Antibody replacements against an Ig-like domain-containing protein

The target was an Ig-like domain-containing protein from Archelosauria.

Target sequence, possibly one domain of the protein: MWMLPLWLWILFPGCVAVTGPRMVTGPEGGSVSVTCSYNWGYEMNGKFWCRKRSSVRCSDGFIIRTSGSEAKVQKGRFSIQDNHSLRVFTATMKNLTETDAGTYHCGVVINSWSDPRHAVEVIVSPAPRTATSTSCSWSA

Starting antibody Fv, numbered sequentially along each of its heavy and light chains: VH: QVQLVESGGGLVKPGGSLRLSCVSSGFIVSKSLMSWVRQAPGGGLEWVANIYGDDSPDYYVDSVKGRFTSSRDNTKNSLFLQLNSLRAEDTGIYYCTRVHQGDINWGQGTLVTVSS VL: DVVLTQSPLSLPVILGQPASISCRSSQSLVNNLGENDLNWFQQRPGQSPRRLIYKASNRDSGVPERFSGSGSGTDFTLEISRVEAEDVGIYYCMQTVGVPPTFGQGTKVEIK

The predicted pose of the binder on its target:
């Protein structure tokens, strides 16, 4: 009976440490922001945004991460910022391209092996058409 | 092994000052939510201060705002609470706490007595 | 601030008998993840508080099975199925939905 499924497995499967949107959409050339929530006690942990490789791994490490403070971190077209009192963090991707579409993780840095994370599907929509006075004439 | 050891409590007159220290071992202070919690003589517990980091404002309960200043020294793995303009109602046991990955640890507490 | 009200404030018990402590919140303790951010602490005489229950119903590591928590939203209960001598002390509920965390007034459990 070394596999006691009830008391050990009940204690682990119901414990969610990070959650967020299932899907976000942003236009090509525009931006998208993803806000993820975390449990009490993870305020001082770094928060991360990465491209999914598997359910437990990032494809090329963290795209961007916080240090555990609320200081906004900016790295090129990516940014991330934590809010301790609301227990949320927001990752932003600017200047979206079609290759940015895919599944990402938002999560909490613990030890790189079992960092709690939430999968977010990023959809990149076609760029909005630039409207001009001649464009309106065409409709007529 | 996680350990938190408070010191610096004592007897002081109203309007006086004390500096409390919390020396920690078995974990990295900069990677934990560090806090001060006090217990009044009647048993009531009150969350007094949270330390969020160098760039973030620390939280203080309204009754101590402007009088207490909390800080940490990551090179000494230590947490500090400067208690200024002390009042009788500040009397109590002051605990240093660590919150990390859903776990909470308490020190043994240090007694602060404010009496004329 | 979130106000937690415990009942009773004093609870004399008989060894081997059950005991029950209530905690009522002034507002919902459901967090952004849909979980109840209510904790139960035990403080034995002369000791620091020790967490027994987190997220309303989960026993912390090393906590005996005789302790159980229940409830949701605004009403919560800590139960001790069979009181032992080492269970003497003050029991507190604590919420972490808001800042600051706040505690109930405490319930003193003592053997008759």
């Amino acid at each position: 009976m070394w596999m006691l499924p009830l008391w050990l497995w009940i204690l682990f499967p119901g414990c969610v440490a990070v959650t967020g949107p299932r899907m976000v959409t942003g236009p090509e050339g525009g931006s998208v922001s993803v806000t993820c929530s975390y449990n009490w006690g993870y305020e001082m942990n770094g928060k991360f945004w990465c491209r999914k490789r598997s359910s437990v791994r990032c494809s090329d490490g963290f795209i961007i991460r916080t240090s555990g403070s609320e200081a906004k971190v900016q790295k090129g077209r990516f940014s991330i910022q934590d809010n301790h009192s609301l227990r949320v963090f927001t990752a932003t991707m600017k200047n979206l391209t079609e290759t940015d579409a895919g599944t990402y993780h938002c999560g909490v840095v613990i030890n790189s092996w079992s960092d709690p994370r939430h999968a977010v599907e990023v959809i990149v929509s076609p760029a909005p058409r630039t409207a001009t006075s001649t464009s309106c004439s065409w409709s007529a | 092994q996680v350990q938190l050891v408070e010191s610096g409590g004592g007897l002081v007159k109203p309007g006086g000052s004390l500096r409390l220290s919390c020396v920690s071992s078995g974990f990295i202070v900069s990677k934990s939510l560090m806090s001060w919690v006090r217990q009044a003589p009647g048993g009531g517990l009150e969350w007094v201060a949270n330390i969020y980091g160098d760039d973030s404002p620390d939280y203080y309960v309204d009754s101590v705002k402007g009088r207490f200043t909390s800080s940490r020294d990551n090179t000494k793995n230590s947490l500090f609470l400067q208690l200024n303009s002390l009042r009788a109602e500040d009397t109590g046991i002051y605990y240093c706490t660590r919150v990390h990955q859903g776990d909470i640890n308490w020190g043994q507490g240090t007694l602060v007595t404010v009496s004329s | 601030d979130v106000v937690l009200t415990q009942s009773p404030l004093s609870l004399p018990v008989i060894l081997g008998q059950p005991a029950s402590i209530s905690c009522r919140s002034s507002q919902s303790l459901v967090n952004n993840l849909g979980e109840n951010d209510l904790n139960w602490f035990q403080q034995r005489p002369g000791q620091s508080p020790r967490r027994l229950i987190y997220k309303a119903s989960n026993r912390d590591s090393g906590v005996p099975e005789r302790f159980s928590g229940s409830g949701s939203g605004t009403d919560f209960t800590l139960e001790i199925s069979r009181v032992e001598a080492e269970d003497v002390g003050i029991y507190y509920c604590m919420q972490t939905v808001g800042v600051p965390p706040t505690f109930g007034q405490g319930t003193k459990v003592e053997i008759k």

Every structure and every effect on binding described here was predicted by computation rather than measured.

Step 1. We begin with two replacements in the heavy chain, L33K in CDR-H1 and H100Q in CDR-H3. Heavy Leu33 had only grazed the target's Trp40, Glu43 and Met44, and heavy His100 had been just as loosely associated with its Gly41 and Asn45. The pair was predicted to leave binding about the same, so the starting design was kept. Lys33 packed against the target's Glu43 and formed a salt bridge with it, while Gln100 merely brushed Gly41. Elsewhere, heavy Ser56 settled against the target's Glu70, and light Lys55 lost its hydrogen bond to the target's Asn39. A salt bridge has to repay the cost of taking water away from its charges, and this one may have done little more than break even.

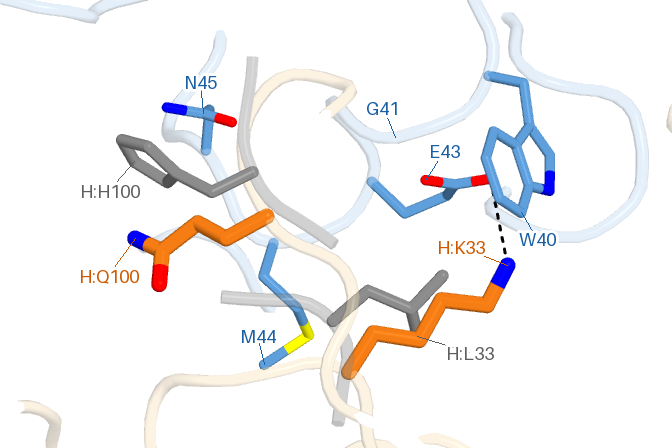
Heavy L33K and H100Q near the target's Trp40, Gly41, Glu43, Met44 and Asn45, with old side chains in gray, new ones in orange and target residues in blue. Here and below, any dashes link polar atoms that lie close in one sampled model; only those that persist from model to model count as bonds in the text.

Step 2. Heavy L33F was combined with light E35Q. Heavy Leu33, as we saw, made only glancing contacts, while light Glu35, in CDR-L1, was hydrogen bonded to the target's Asn39. Together they were predicted to boost binding, and this became the best design so far. Phe33 packed on the target's Trp40 and Glu43. Gln35 kept the bond to Asn39 and added one to the backbone of the target's Val16, plausibly because an amide can donate a hydrogen bond where a carboxylate cannot. The target's Trp40 also gained packing from heavy Ile104 and light Pro101, and a backbone-to-backbone bond with heavy Gly102, although light Val99 left the target's Ser85. A snugger enclosure of the tryptophan probably helped, but the credit cannot be divided between the replacements.

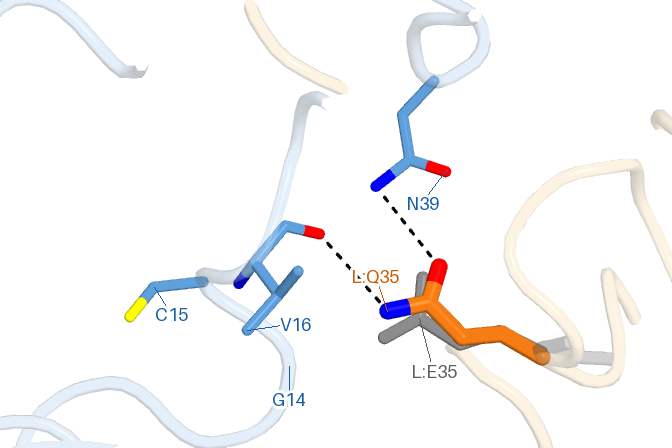
Light E35Q with the target's Gly14, Cys15, Val16 and Asn39.

Step 3. Working from that design, light N58M changed a CDR-L2 residue that had barely reached the target's Gly14. The replacement was predicted to be tolerated, with no clear gain, and it was not carried forward. Met58 found no steady contact, and light Asn32 lost its hydrogen bond to the backbone of the target's Leu86. At the very edge of the interface, a hydrophobic side chain apparently had nothing to bury itself against.

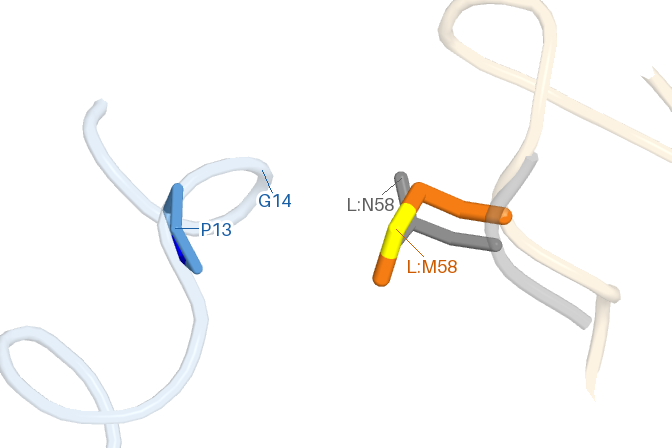
Light N58M with the target's Pro13 and Gly14.

Step 4. Next came light T96L and V97Y, neighbors in CDR-L3. Thr96 had packed on the target's Trp40 and hydrogen bonded through its own backbone to the target's Arg87, which Val97 touched only lightly. The prediction was severely damaging, and the pair was dropped. No reliable bound arrangement emerged, so there were no new contacts to inspect. Both side chains had grown, and either could have crowded the loop against Trp40 and Arg87.

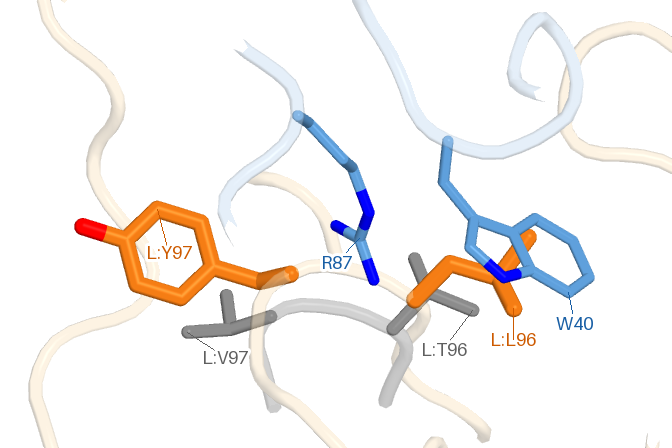
Light T96L and V97Y, laid onto the earlier design's pose, with the target's Trp40 and Arg87.

Step 5. Heavy F33N stood alone, replacing the ring that lay against the target's Trp40 and Glu43. It was predicted to diminish binding sharply, and Phe33 stayed. The complex could no longer be modelled with confidence. Leucine, lysine and phenylalanine had all been accommodated here, and each offers a good stretch of hydrocarbon. Asparagine is short and polar, and probably could not cover the neighboring target surface.

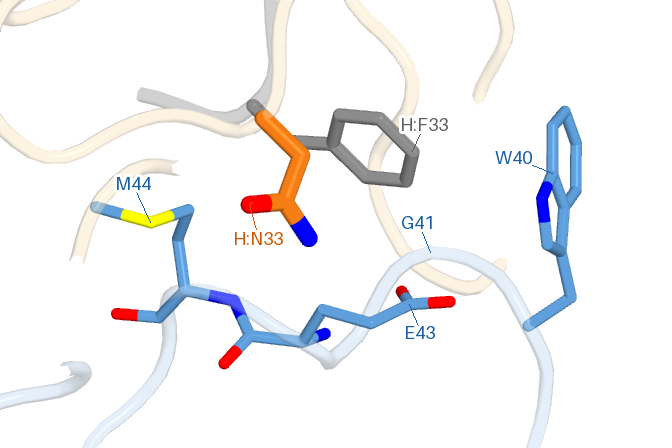
Heavy F33N, laid onto the earlier design's pose, with the target's Trp40, Gly41, Glu43 and Met44.

Step 6. In CDR-H2, heavy G53V put a side chain on a glycine that had just skimmed the target's Met44. Predicted binding hardly moved, and the best design so far was unchanged. Val53 did pack on Met44, and light Val99 returned to the target's Ser85. There was evidently room for valine, but we can see that added contacts need not improve a design.

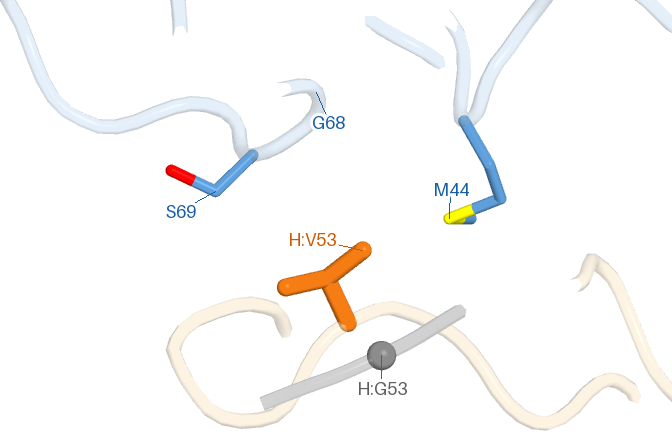
Heavy G53V with the target's Met44, Gly68 and Ser69.

Step 7. Heavy G102Y was paired with light L33T. Gly102, in CDR-H3, had made the backbone bond with the target's Trp40. Light Leu33, in CDR-L1, had nestled between two stretches of the target, Val16 to Thr19 and Ser37 to Asn39. This combination was predicted to be highly damaging and was set aside. It yielded no trustworthy model of the complex. Threonine may have underfilled the leucine's niche, or tyrosine may not have fitted where glycine had been; this step could not tell us which.

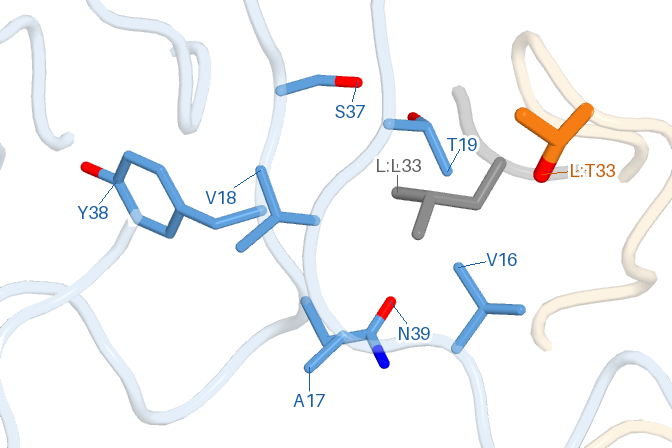
Light L33T with the target's Val16 to Thr19 and Ser37 to Asn39.

Step 8. Light L33M came with heavy D55E. The light-chain leucine occupied the niche just described, and heavy Asp55, in CDR-H2, rested on the target's Ser69. A steep fall in binding was predicted, so neither was retained. Again the antibody had no convincing placement on the target. Both replacements conserved the general chemistry while lengthening the side chain, which suggests that shape mattered at one or both sites.

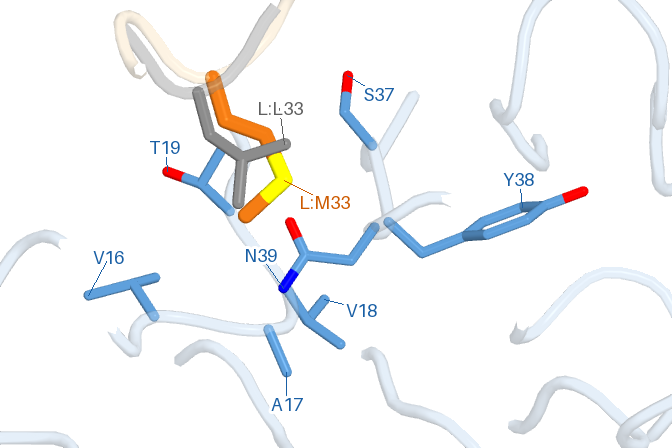
Light L33M with the target's Val16 to Thr19 and Ser37 to Asn39.

Step 9. Heavy K31L exchanged a charged CDR-H1 residue, in only slight contact with the target's Met44, for a hydrophobic one. The replacement was predicted to diminish binding greatly and was discarded. No dependable bound structure was obtained, and so faint an original contact does not explain why. The lysine may have contributed through its charge or through the conformation of its loop.

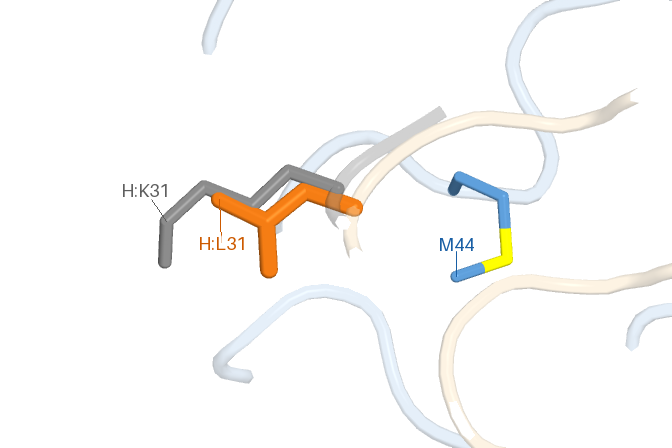
Heavy K31L with the target's Met44.

Step 10. Light L33V was made by itself, at the leucine lying across the target's Val16 to Thr19 and Ser37 to Asn39. This was predicted to be very damaging, and leucine was kept. With the binding geometry left uncertain, we can only infer the cause. Valine, like threonine, is shorter and branches close to the backbone, while methionine is longer and unbranched. A niche fitted to leucine's shape would account for all three outcomes, though only valine was tested alone.

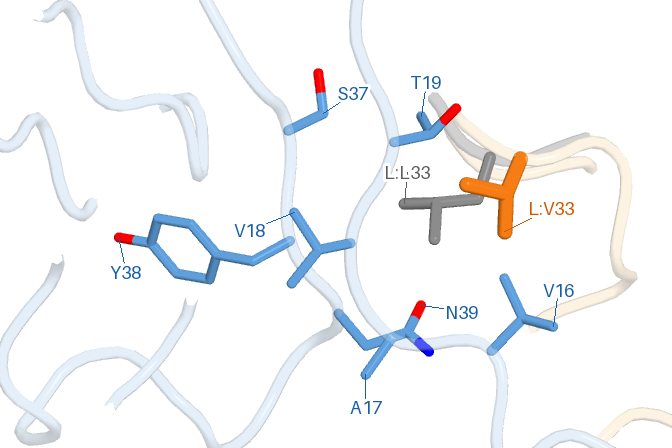
Light L33V, laid onto the earlier design's pose, with the target's Val16 to Thr19 and Ser37 to Asn39.

Step 11. Heavy V99L and I104D altered two CDR-H3 residues that both packed on the target's Trp40. Binding was predicted to suffer badly, and the pair went no further. The variant could not be placed on the target with any assurance. Aspartate would bring a charge into the hydrophobic surroundings of the indole ring, which is usually costly, but the larger leucine could also have been responsible.

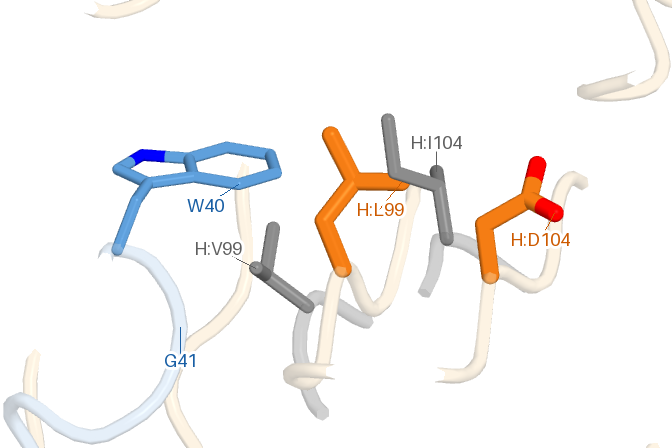
Heavy V99L and I104D, laid onto the earlier design's pose, with the target's Trp40 and Gly41.

Step 12. Heavy K31I and V99I revisited the lysine at the fringe of the target's Met44 and the valine against its Trp40. They too were predicted to diminish binding heavily, leaving the best design so far in place. No credible complex resulted. Since a hydrophobic residue at heavy position 31 had been enough to do this in step 9, K31I might explain it alone. Enlarging Val99 remained suspect, but was never tested separately.

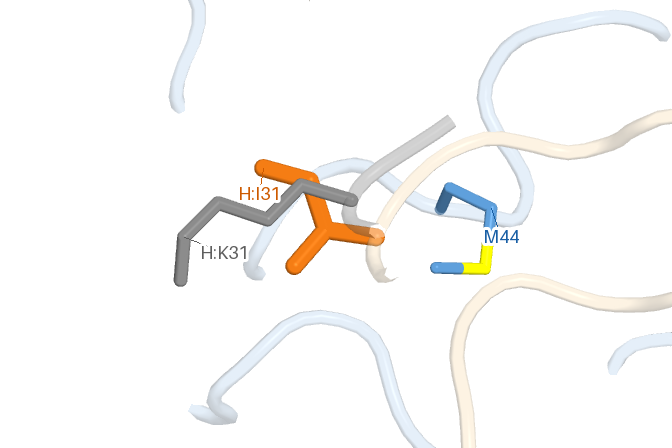
Heavy K31I, laid onto the earlier design's pose, with the target's Met44.

Step 13. Light P100L replaced a CDR-L3 proline that had no steady contact with the target. It was predicted to be strongly advantageous, and it joined heavy L33F and light E35Q in the best design so far. Leu100 made no steady contact either, so we have to look at its neighbors. Light Gly98 gained a backbone hydrogen bond to the target's Arg87, and light Val99 packed on the target's Ser85. Meanwhile, heavy Gly102 and light Asn32 lost their bonds to the backbone of the target's Trp40 and Leu86, respectively. Proline restricts the backbone, and removing it may have let CDR-L3 settle more comfortably along the target, though the contacts alone hardly explain so large a gain.

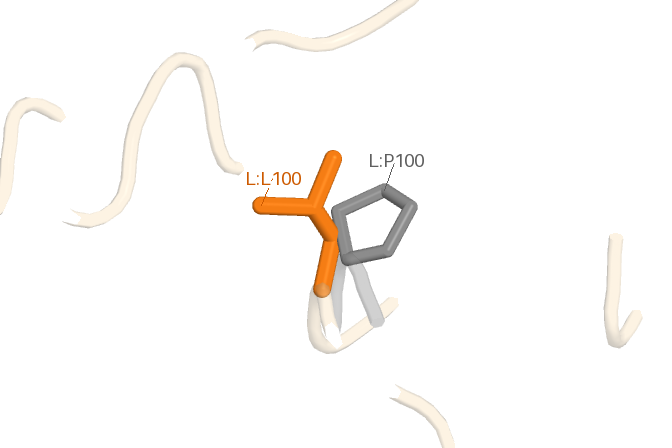
Light P100L, with no target residue close enough to be drawn.

Step 14. On this new background, light T96G removed the side chain that packed on the target's Trp40, at the residue whose backbone bonded to its Arg87. The predicted loss of binding was large, and Thr96 was retained. Gly96 scarcely reached either partner. Heavy Phe33 slid off Trp40 toward the target's Gly41 and Met44, and heavy Val99 picked up Gly41. Heavy Ser56 lost a hydrogen bond to the target's His84, and light Asn32 left its Ser37. A gap beside the tryptophan, together with a more flexible loop, probably unsettled both chains.

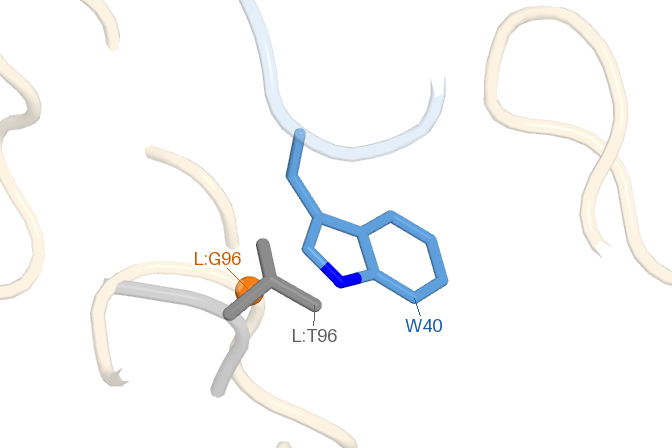
Light T96G with the target's Trp40.

Step 15. Light T96A trimmed the same threonine, between the target's Trp40 and Arg87, back to a methyl group. This was predicted to be damaging, though less so than glycine, and it was not adopted. Ala96 preserved both the packing on Trp40 and the backbone bond to Arg87, but light Asn32 again lost the target's Ser37. Threonine seemed to be about the size this space needed: alanine filled it partly, glycine left it empty, and leucine, in the pair from step 4, may have overfilled it.

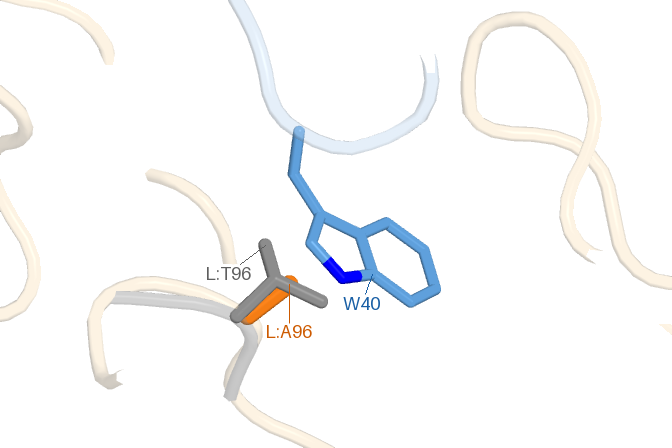
Light T96A with the target's Trp40.

Step 16. Light N32A and G98P were made together. Asn32, in CDR-L1, had packed on the target's Ser37, and Gly98, in CDR-L3, had bonded through its backbone to the target's Arg87. The pair was predicted to diminish binding and was left behind. Ala32 only brushed the target's Thr19 and Ser37, and light Leu33 lost its packing on Ser37 and Tyr38. Pro98 packed on Arg87, but the backbone bonds to that arginine from light positions 97 and 98 disappeared. Heavy Tyr59 gained a hydrogen bond to the target's Ser85, which apparently did not compensate. Both loops seemed to have loosened, so either replacement could have contributed.

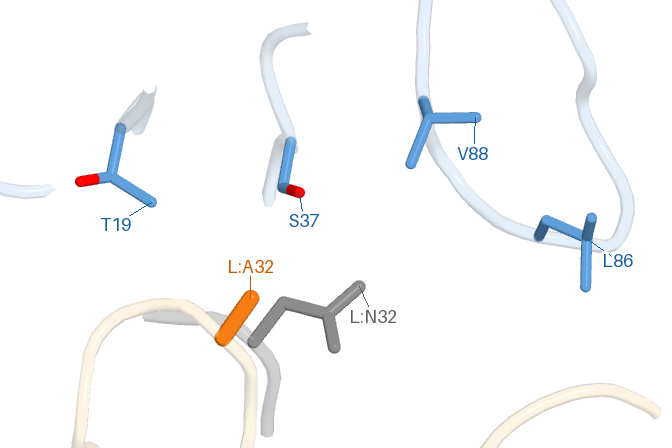
Light N32A with the target's Thr19, Ser37, Leu86 and Val88.

Step 17. Light N32Y placed an aromatic ring where the asparagine had rested on the target's Ser37. Here the prediction was a marked drop in binding, and Asn32 stayed. Tyr32 still packed on Ser37, but its neighbor, light Leu33, lost contact with the target's Ser37 and Asn39. Leu33 had also slipped in the variant carrying alanine here, so asparagine may have served to hold that leucine in its niche.

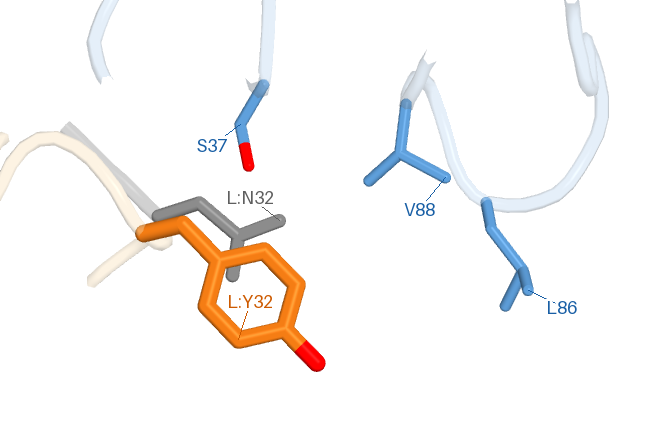
Light N32Y with the target's Ser37, Leu86 and Val88.

The best design overall was the one from step 13, carrying heavy L33F, light E35Q and light P100L. It was predicted to bind far better than the starting antibody, with a confidently modelled interface.

Final sequence: VH: QVQLVESGGGLVKPGGSLRLSCVSSGFIVSKSFMSWVRQAPGGGLEWVANIYGDDSPDYYVDSVKGRFTSSRDNTKNSLFLQLNSLRAEDTGIYYCTRVHQGDINWGQGTLVTVSS VL: DVVLTQSPLSLPVILGQPASISCRSSQSLVNNLGQNDLNWFQQRPGQSPRRLIYKASNRDSGVPERFSGSGSGTDFTLEISRVEAEDVGIYYCMQTVGVLPTFGQGTKVEIK

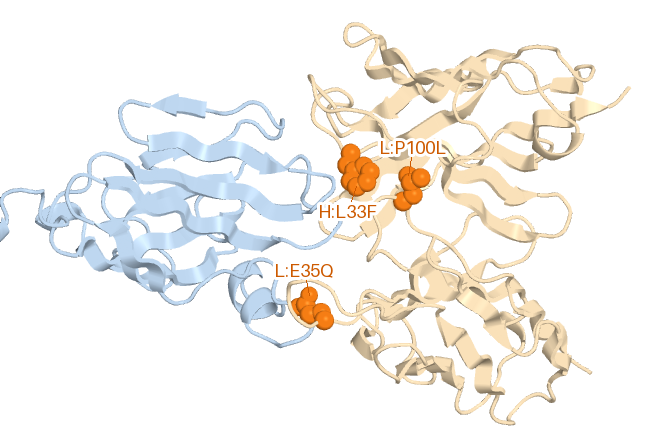
The whole final complex, with the target in pale blue, the antibody in pale orange and the side chains that differ from the start as orange spheres.

So what did this target want from a binder? The predictions favored, first, a close and largely nonpolar enclosure for its Trp40, built from heavy Phe33, Trp47, Val99 and Ile104 and light Thr96 and Pro101. Heavy position 33 suited a sizeable side chain with plenty of hydrocarbon, and light position 96 suited threonine over anything smaller. Second, they favored leucine at light position 33, between the target's Val16 to Thr19 and Ser37 to Asn39, supported by light Asn32. Close by, light Asn31, Gln35 and Lys55 supplied polar partners for the target's Asn39. Third, they favored a CDR-L3 whose backbone at positions 96 to 98 could hydrogen bond to the target's Arg87, with leucine preferred to proline at light position 100.

The predictions argued against a short polar residue at heavy position 33, resizing light Asn32, Leu33 or Thr96, and making heavy Lys31 hydrophobic. With less certainty, because these came only in pairs, they also discouraged bulk or charge in CDR-H3 beside the target's Trp40, and proline at light position 98. Extra hydrophobic side chains at the rim brought no predicted benefit; what the predictions favored was a precise fit around the target's Asn39, Trp40 and Arg87.